Designing a nanobody against a bacterial ubiquitin-like protein

The target is a ubiquitin-like domain-containing protein from Eubacteriales, possibly just one domain of it. The site spans a strand, a helix and the adjoining loops. The binder is a 115-residue nanobody, numbered sequentially along its chain. All structures and binding effects here are computed predictions, not measurements.

Target sequence: MKKIIITIVKKSRDESEEIRCDIEVPTEVRTDTLTKDIVQTLEGYCKKPMKADGGTGLYLCRREKALEPEKTFAENEVRNGDIILITEN

Starting nanobody: EVQLVESGGGLVQAGESLRLSCAASGSIGDPKNYGWYRQPPGKQREGVAAITPVGVTFYAESVKGRFAISKANAKNTVYLQMNSLRPEDTAVYYCKVRTKGGIYWGQGTQVTVSS

Each candidate makes one or two swaps in the template, the best design so far, and is compared with it. Swapped residues always belong to the binder.

What does Asn33Tyr, in CDR1, do to the starting design? Result: the predicted effect is neutral, and the template stays. Asn33 hydrogen-bonds to the target's Thr41, whereas tyrosine lies against Thr41 and Gly44. The new packing may roughly repay the lost bond.

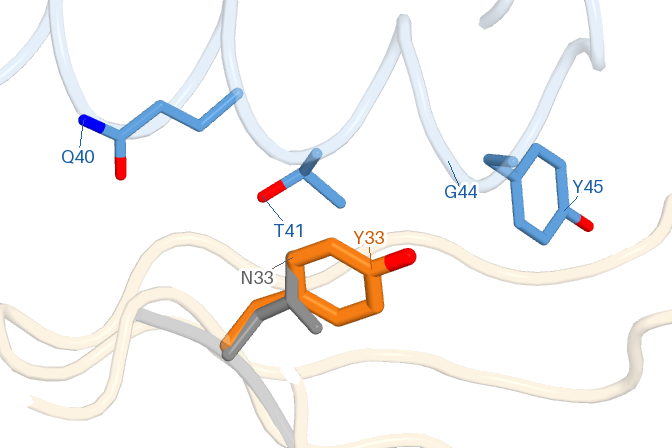
Asn33Tyr beside target Gln40, Thr41, Gly44 and Tyr45, with the old side chain gray, the new one orange and the target's residues blue. These views use one predicted model apiece and draw its polar contacts as dashes; the text follows the consensus of the predictions, so the two can differ.

How does Thr52Lys, in CDR2, fare? Result: the predicted effect is strongly negative, so the swap is dropped. Thr52 touches and hydrogen-bonds to Asp37 on the target's helix. Lysine could in principle pair with that acid, but the complex cannot be modelled reliably. The long side chain may simply not fit.

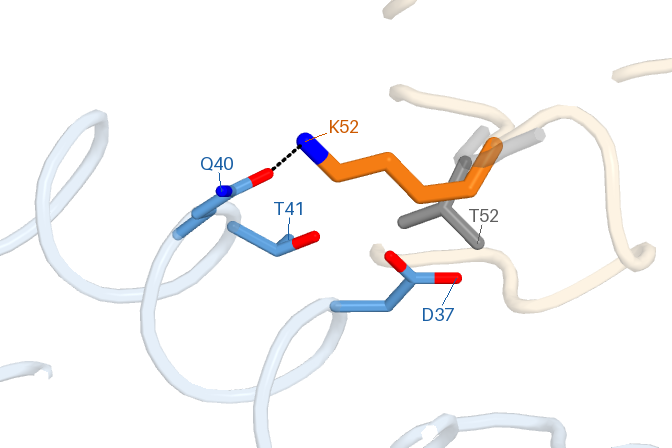
Thr52Lys with target Asp37, Gln40 and Thr41.

What follows from Val54Ile, also in CDR2? Result: this candidate is predicted to bind more weakly and is set aside. Val54 rests against the target's Val29 and Asp37. Isoleucine adds only one carbon, yet no dependable pose emerges, which hints at limited room.

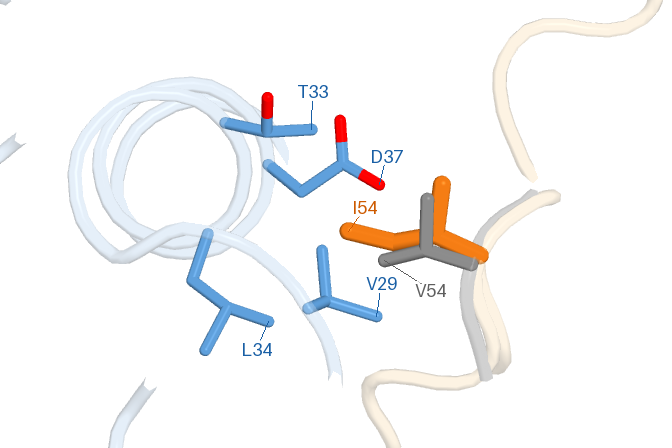
Val54Ile with target Val29, Thr33, Leu34 and Asp37.

And the same exchange two residues along, Val56Ile? Result: the predicted effect is negative, and valine stays. Val56 sits against Val25 of the target's strand. A larger hydrophobic group might seem to suit that neighbor, but its placement is uncertain, perhaps because of crowding.

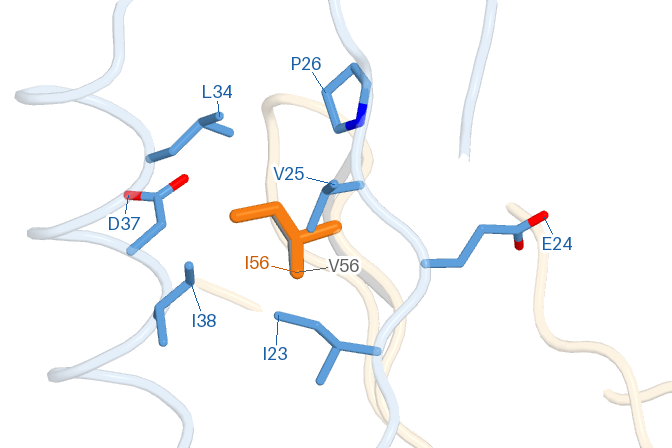
Val56Ile with target Ile23, Glu24, Val25, Pro26, Leu34, Asp37 and Ile38.

What does Asn33Val do in CDR1? Result: the candidate is predicted to bind much more tightly and becomes the template. The hydrogen bond to the target's Thr41 gives way to packing against Gln40. Elsewhere, binder Val56 gains contact with Asp37, while Thr57 loses a hydrogen bond to Glu24 and Phe58 leaves Leu42. A compact nonpolar group may suit this helix surface better than an amide or a large ring, though the contacts hardly explain so large a gain.

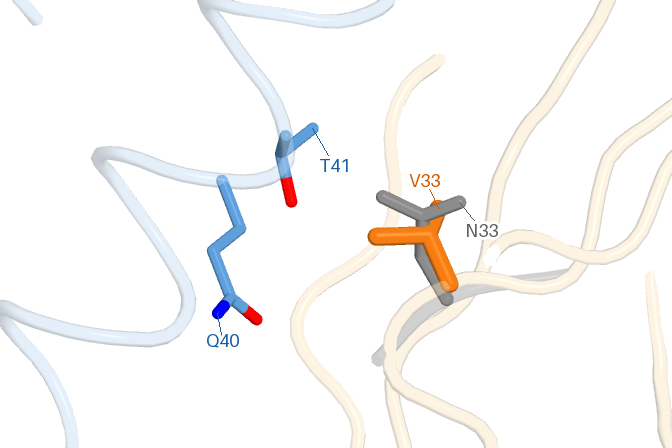
Asn33Val with target Gln40 and Thr41.

How does the CDR2 pair Thr52His + Phe58Tyr compare? Result: the predicted effect is strongly negative, and neither is kept. His52 still touches the target's Asp37 but hydrogen-bonds to Thr41 instead. Tyr58 retains phenylalanine's contacts with Cys21, Ile23, Thr41 and Tyr45 and adds a bond to the Tyr45 backbone. However, binder Val33, Val54 and Val56 each lose packing on the helix. The added bulk may displace the loops, but neither swap can be blamed individually.

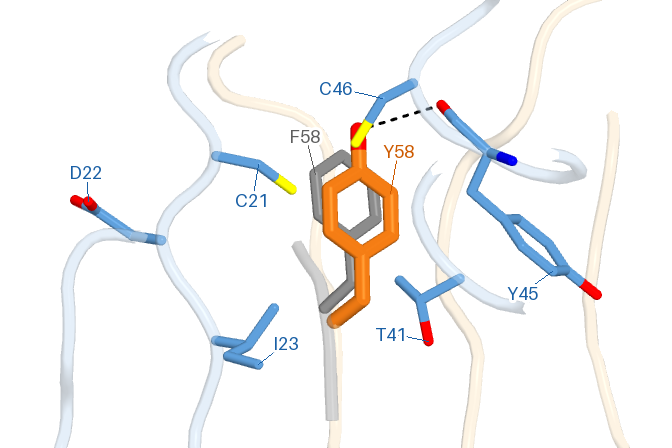
Phe58Tyr with target Cys21, Asp22, Ile23, Thr41, Tyr45 and Cys46.

What about Ala50Val + Val56Leu, both in CDR2? Result: much weaker binding is predicted, so the template stands. Ala50 lies against the target's Tyr45, and Val56 against Val25, Asp37 and Ile38. With both enlarged, no trustworthy pose is found. Either could be overfilling a snug space.

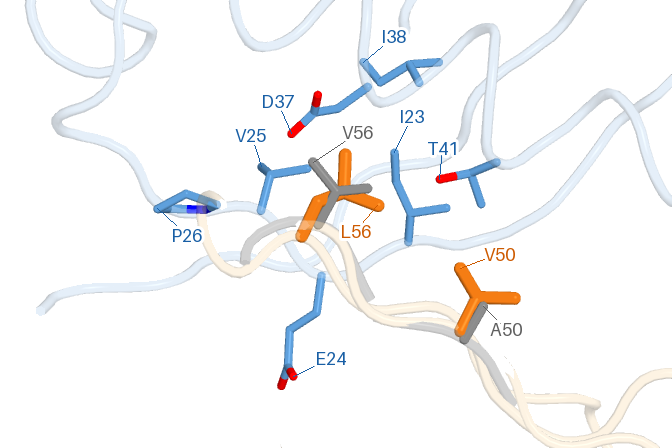
Ala50Val + Val56Leu with target Ile23, Glu24, Val25, Pro26, Asp37, Ile38 and Thr41.

What is the effect of Thr57Ile, in CDR2? Result: the predicted effect is positive, and this becomes the template. Threonine's hydrogen bond to the target's Lys3 goes, but the backbone bond to Glu24 remains and isoleucine now packs along that residue. Binder Val56 also gains contact with Ile23, and framework Lys64 with Asp22. Even a glutamate has a nonpolar stem, and covering it may help seat the loop against the strand.

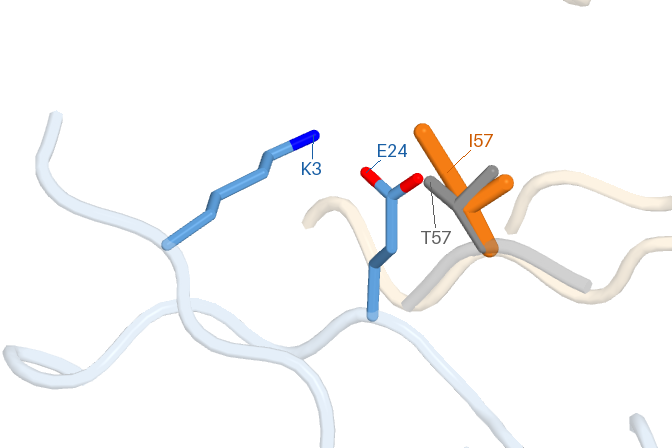
Thr57Ile with target Lys3 and Glu24.

How does Val56Ser change this template? Result: the candidate is predicted to bind much more weakly and is dropped. Valine's packing on the target's Ile23, Val25, Asp37 and Ile38 is replaced by a hydrogen bond to Asp37. Binder Ala49 gains a backbone bond to Tyr45, but Val54 loses its backbone bond to Asp37, and Phe58 and Lys64 lose packing on the strand. In this setting, the new bonds apparently cannot cover the losses.

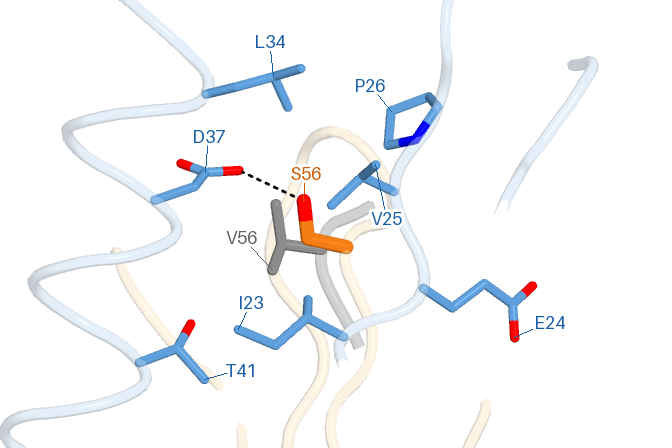
Val56Ser with target Ile23, Glu24, Val25, Pro26, Leu34, Asp37 and Thr41.

What happens with Gly55Pro + Val56Asp, neighbors in CDR2? Result: the predicted effect is strongly negative, and both are discarded. Gly55 bonds through its backbone to the target's Lys3, and Val56 sits between strand and helix. The changed loop has no reliable pose. Proline restricts the backbone, while aspartate would bring a negative charge near Asp37 and hydrophobic residues, so either could be responsible.

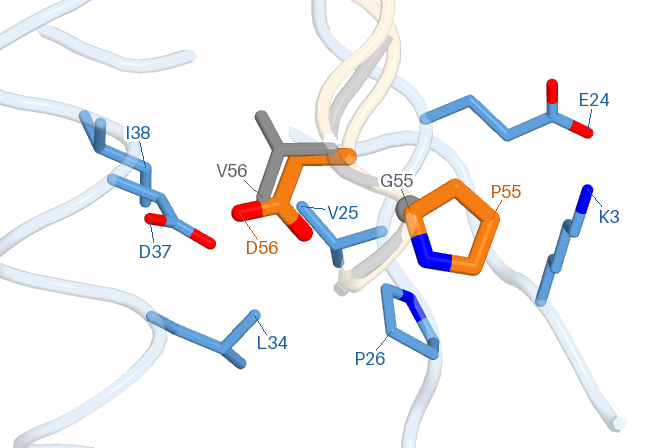
Gly55Pro + Val56Asp with target Lys3, Glu24, Val25, Pro26, Leu34, Asp37 and Ile38.

How does Gly55Ser + Tyr59Arg, again in CDR2, perform? Result: weaker binding is predicted, leaving the template as it is. Arg59 forms a salt bridge with the target's Glu24, which tyrosine only grazes. Ser55, though, loses glycine's bond to Lys3 and merely brushes Lys3, Glu24 and Pro26. Binder Val56 and Lys64 also lose packing on the strand. The loop may need glycine's flexibility, but the pair leaves that unproven.

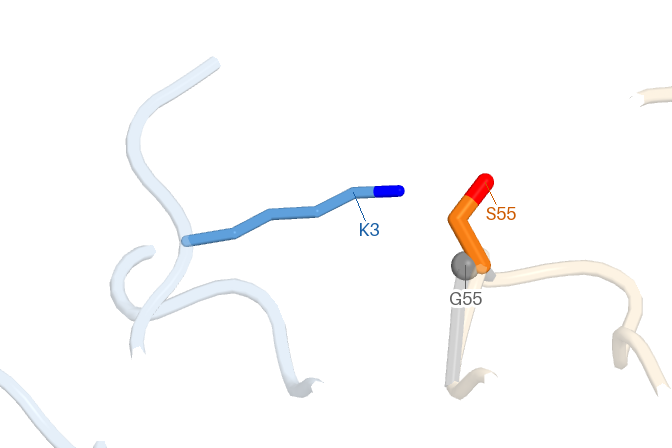
Gly55Ser with target Lys3.

What does Phe58Ile do in CDR2? Result: the predicted effect is negative, so phenylalanine stays. Both side chains touch the target's Cys21, Ile23, Thr41 and Tyr45. Binder Ala49 gains a backbone bond to Tyr45, while Val56 loses packing on Ile23 and Lys64 on Asp22. The broad ring probably fills this largely nonpolar patch better.

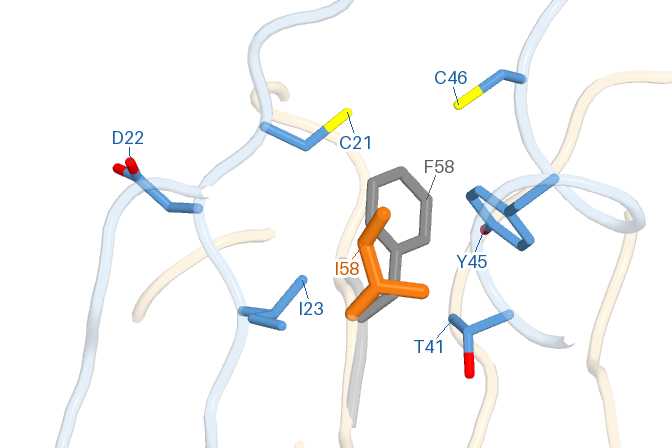
Phe58Ile with target Cys21, Asp22, Ile23, Thr41, Tyr45 and Cys46.

What comes of Tyr59His, next door? Result: predicted binding is essentially unchanged, and the swap is not adopted. Tyrosine skims the target's Glu24, and histidine makes no lasting contact. Although binder Val56 loses touch with Ile23, position 59 seems to contribute little.

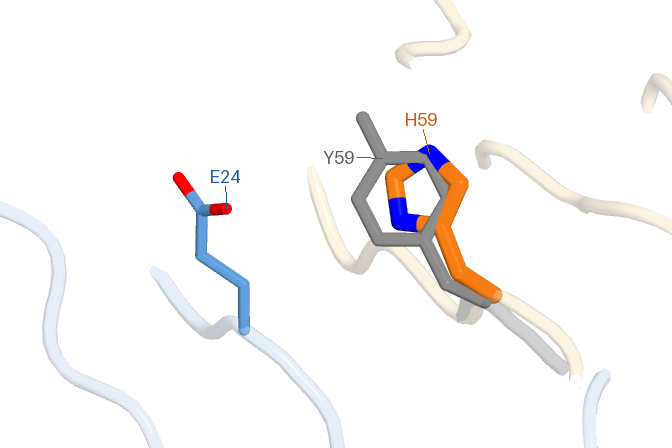
Tyr59His with target Glu24.

How does Thr52Ser + Val56Ser, within CDR2, fare? Result: the pair is predicted to bind more tightly and becomes the template. Ser52 gives up threonine's packing on the target's Asp37 but keeps the hydrogen bond. Ser56 also bonds to Asp37, losing contact with Ile38 while still touching Ile23 and Val25. Binder Ala49 gains a backbone bond to Tyr45, Val54 loses its bond to Asp37 but reaches Pro26, and Phe58 shifts from Cys21 and Ile23 toward Leu42.

Val56Ser alone has a strongly negative predicted effect, so Ser52 changes what position 56 can accept. Removing threonine's methyl group may let both hydroxyls settle around Asp37. Thr52Ser is not tested alone.

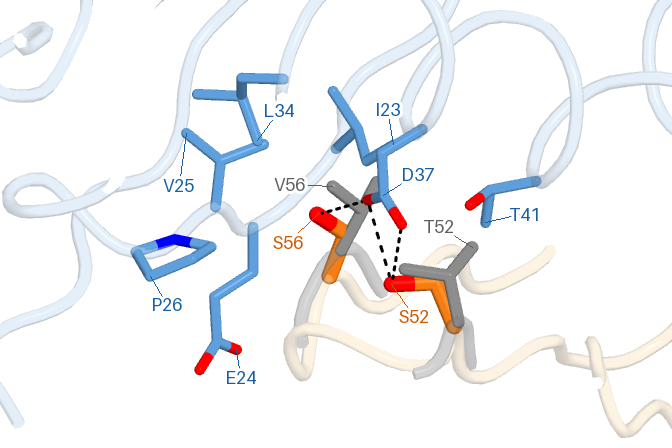
Thr52Ser + Val56Ser with target Ile23, Glu24, Val25, Pro26, Leu34, Asp37 and Thr41.

What does Ile57Leu do in CDR2? Result: the predicted effect is negligible, and isoleucine stays. Leucine preserves both the backbone bond and the packing with the target's Glu24, though binder Ala49 loses its bond to Tyr45. Nonpolar bulk seems to matter here more than branching.

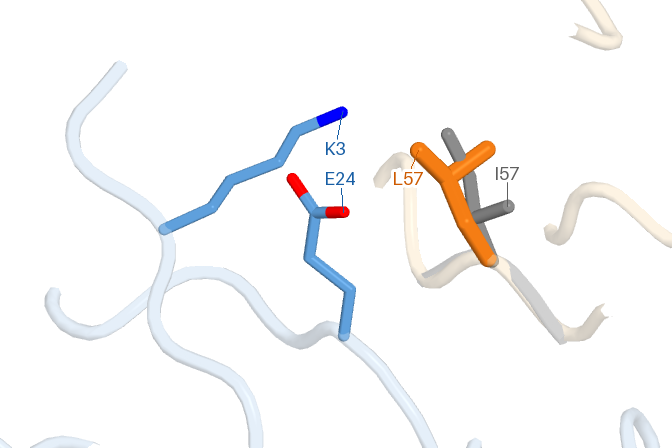
Ile57Leu with target Lys3 and Glu24.

And the CDR2 pair Ser52Gln + Val54Ser? Result: this candidate is predicted to bind much more weakly and is not kept. In place of serine's bond to the target's Asp37, Gln52 leans on that residue and bonds to its backbone and to Thr41. Ser54 trades valine's packing on Pro26 and Asp37 for contact with Val29 and a bond to Asp37. Binder Val33 loses Gln40, Ser56 loses Ile23, and Phe58 moves from Leu42 to Cys21 and Thr41. The extra hydrogen bonds may come at the cost of fit, although the two swaps cannot be separated.

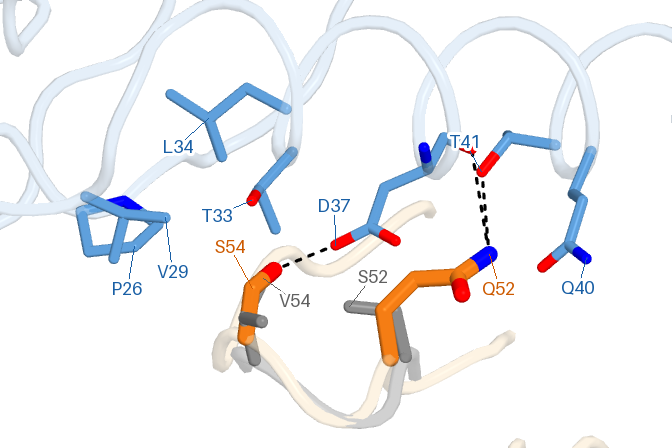
Ser52Gln + Val54Ser with target Pro26, Val29, Thr33, Leu34, Asp37, Gln40 and Thr41.

The best design overall carries Asn33Val + Thr52Ser + Val56Ser + Thr57Ile. It is predicted to bind much more tightly than the start, and its interface is modelled with confidence.

Final nanobody: EVQLVESGGGLVQAGESLRLSCAASGSIGDPKVYGWYRQPPGKQREGVAAISPVGSIFYAESVKGRFAISKANAKNTVYLQMNSLRPEDTAVYYCKVRTKGGIYWGQGTQVTVSS

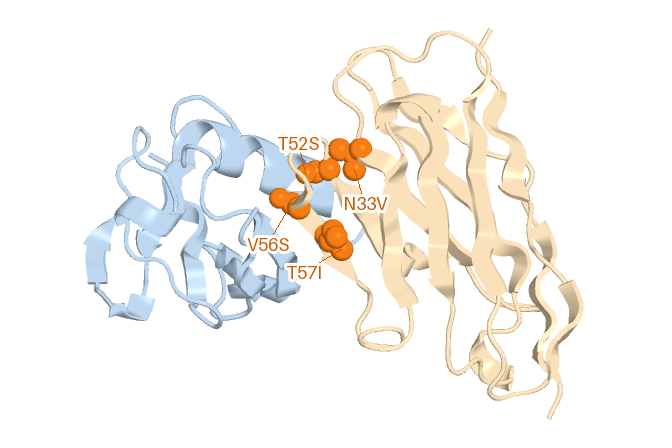
The whole final complex, with the target pale blue, the binder pale orange and the side chains that differ from the start as orange spheres.

For this target, the predictions favor an interface carried mainly by a compact CDR2. Against the target's helix, they favor valine at binder position 33, beside Gln40 and Thr41, and serines at both 52 and 56, sharing Asp37. With threonine at 52, position 56 does better as valine. Along the strand, they favor isoleucine or leucine at 57, with its backbone bonded to Glu24. They also favor keeping Val54 near Pro26, Gly55 beside Lys3, and Ala50 and the Phe58 ring against Tyr45.

Around this core, the model has binder Tyr37 and Ala49 bonding to the target's Gly44 and Tyr45, and salt bridges from Lys64 to Asp22 and from CDR3's Arg98 to Glu43. Binder Glu61 sits near the like-charged Asp22. None of these positions is varied.

The predictions disfavor larger side chains at 52, 54 and 56 and loss of the ring at 58. Enlarging Ala50 or replacing Gly55 also looks risky, though the evidence comes only from paired swaps. Above all, they give no support to adding a hydrogen bond or salt bridge at the expense of the surrounding fit.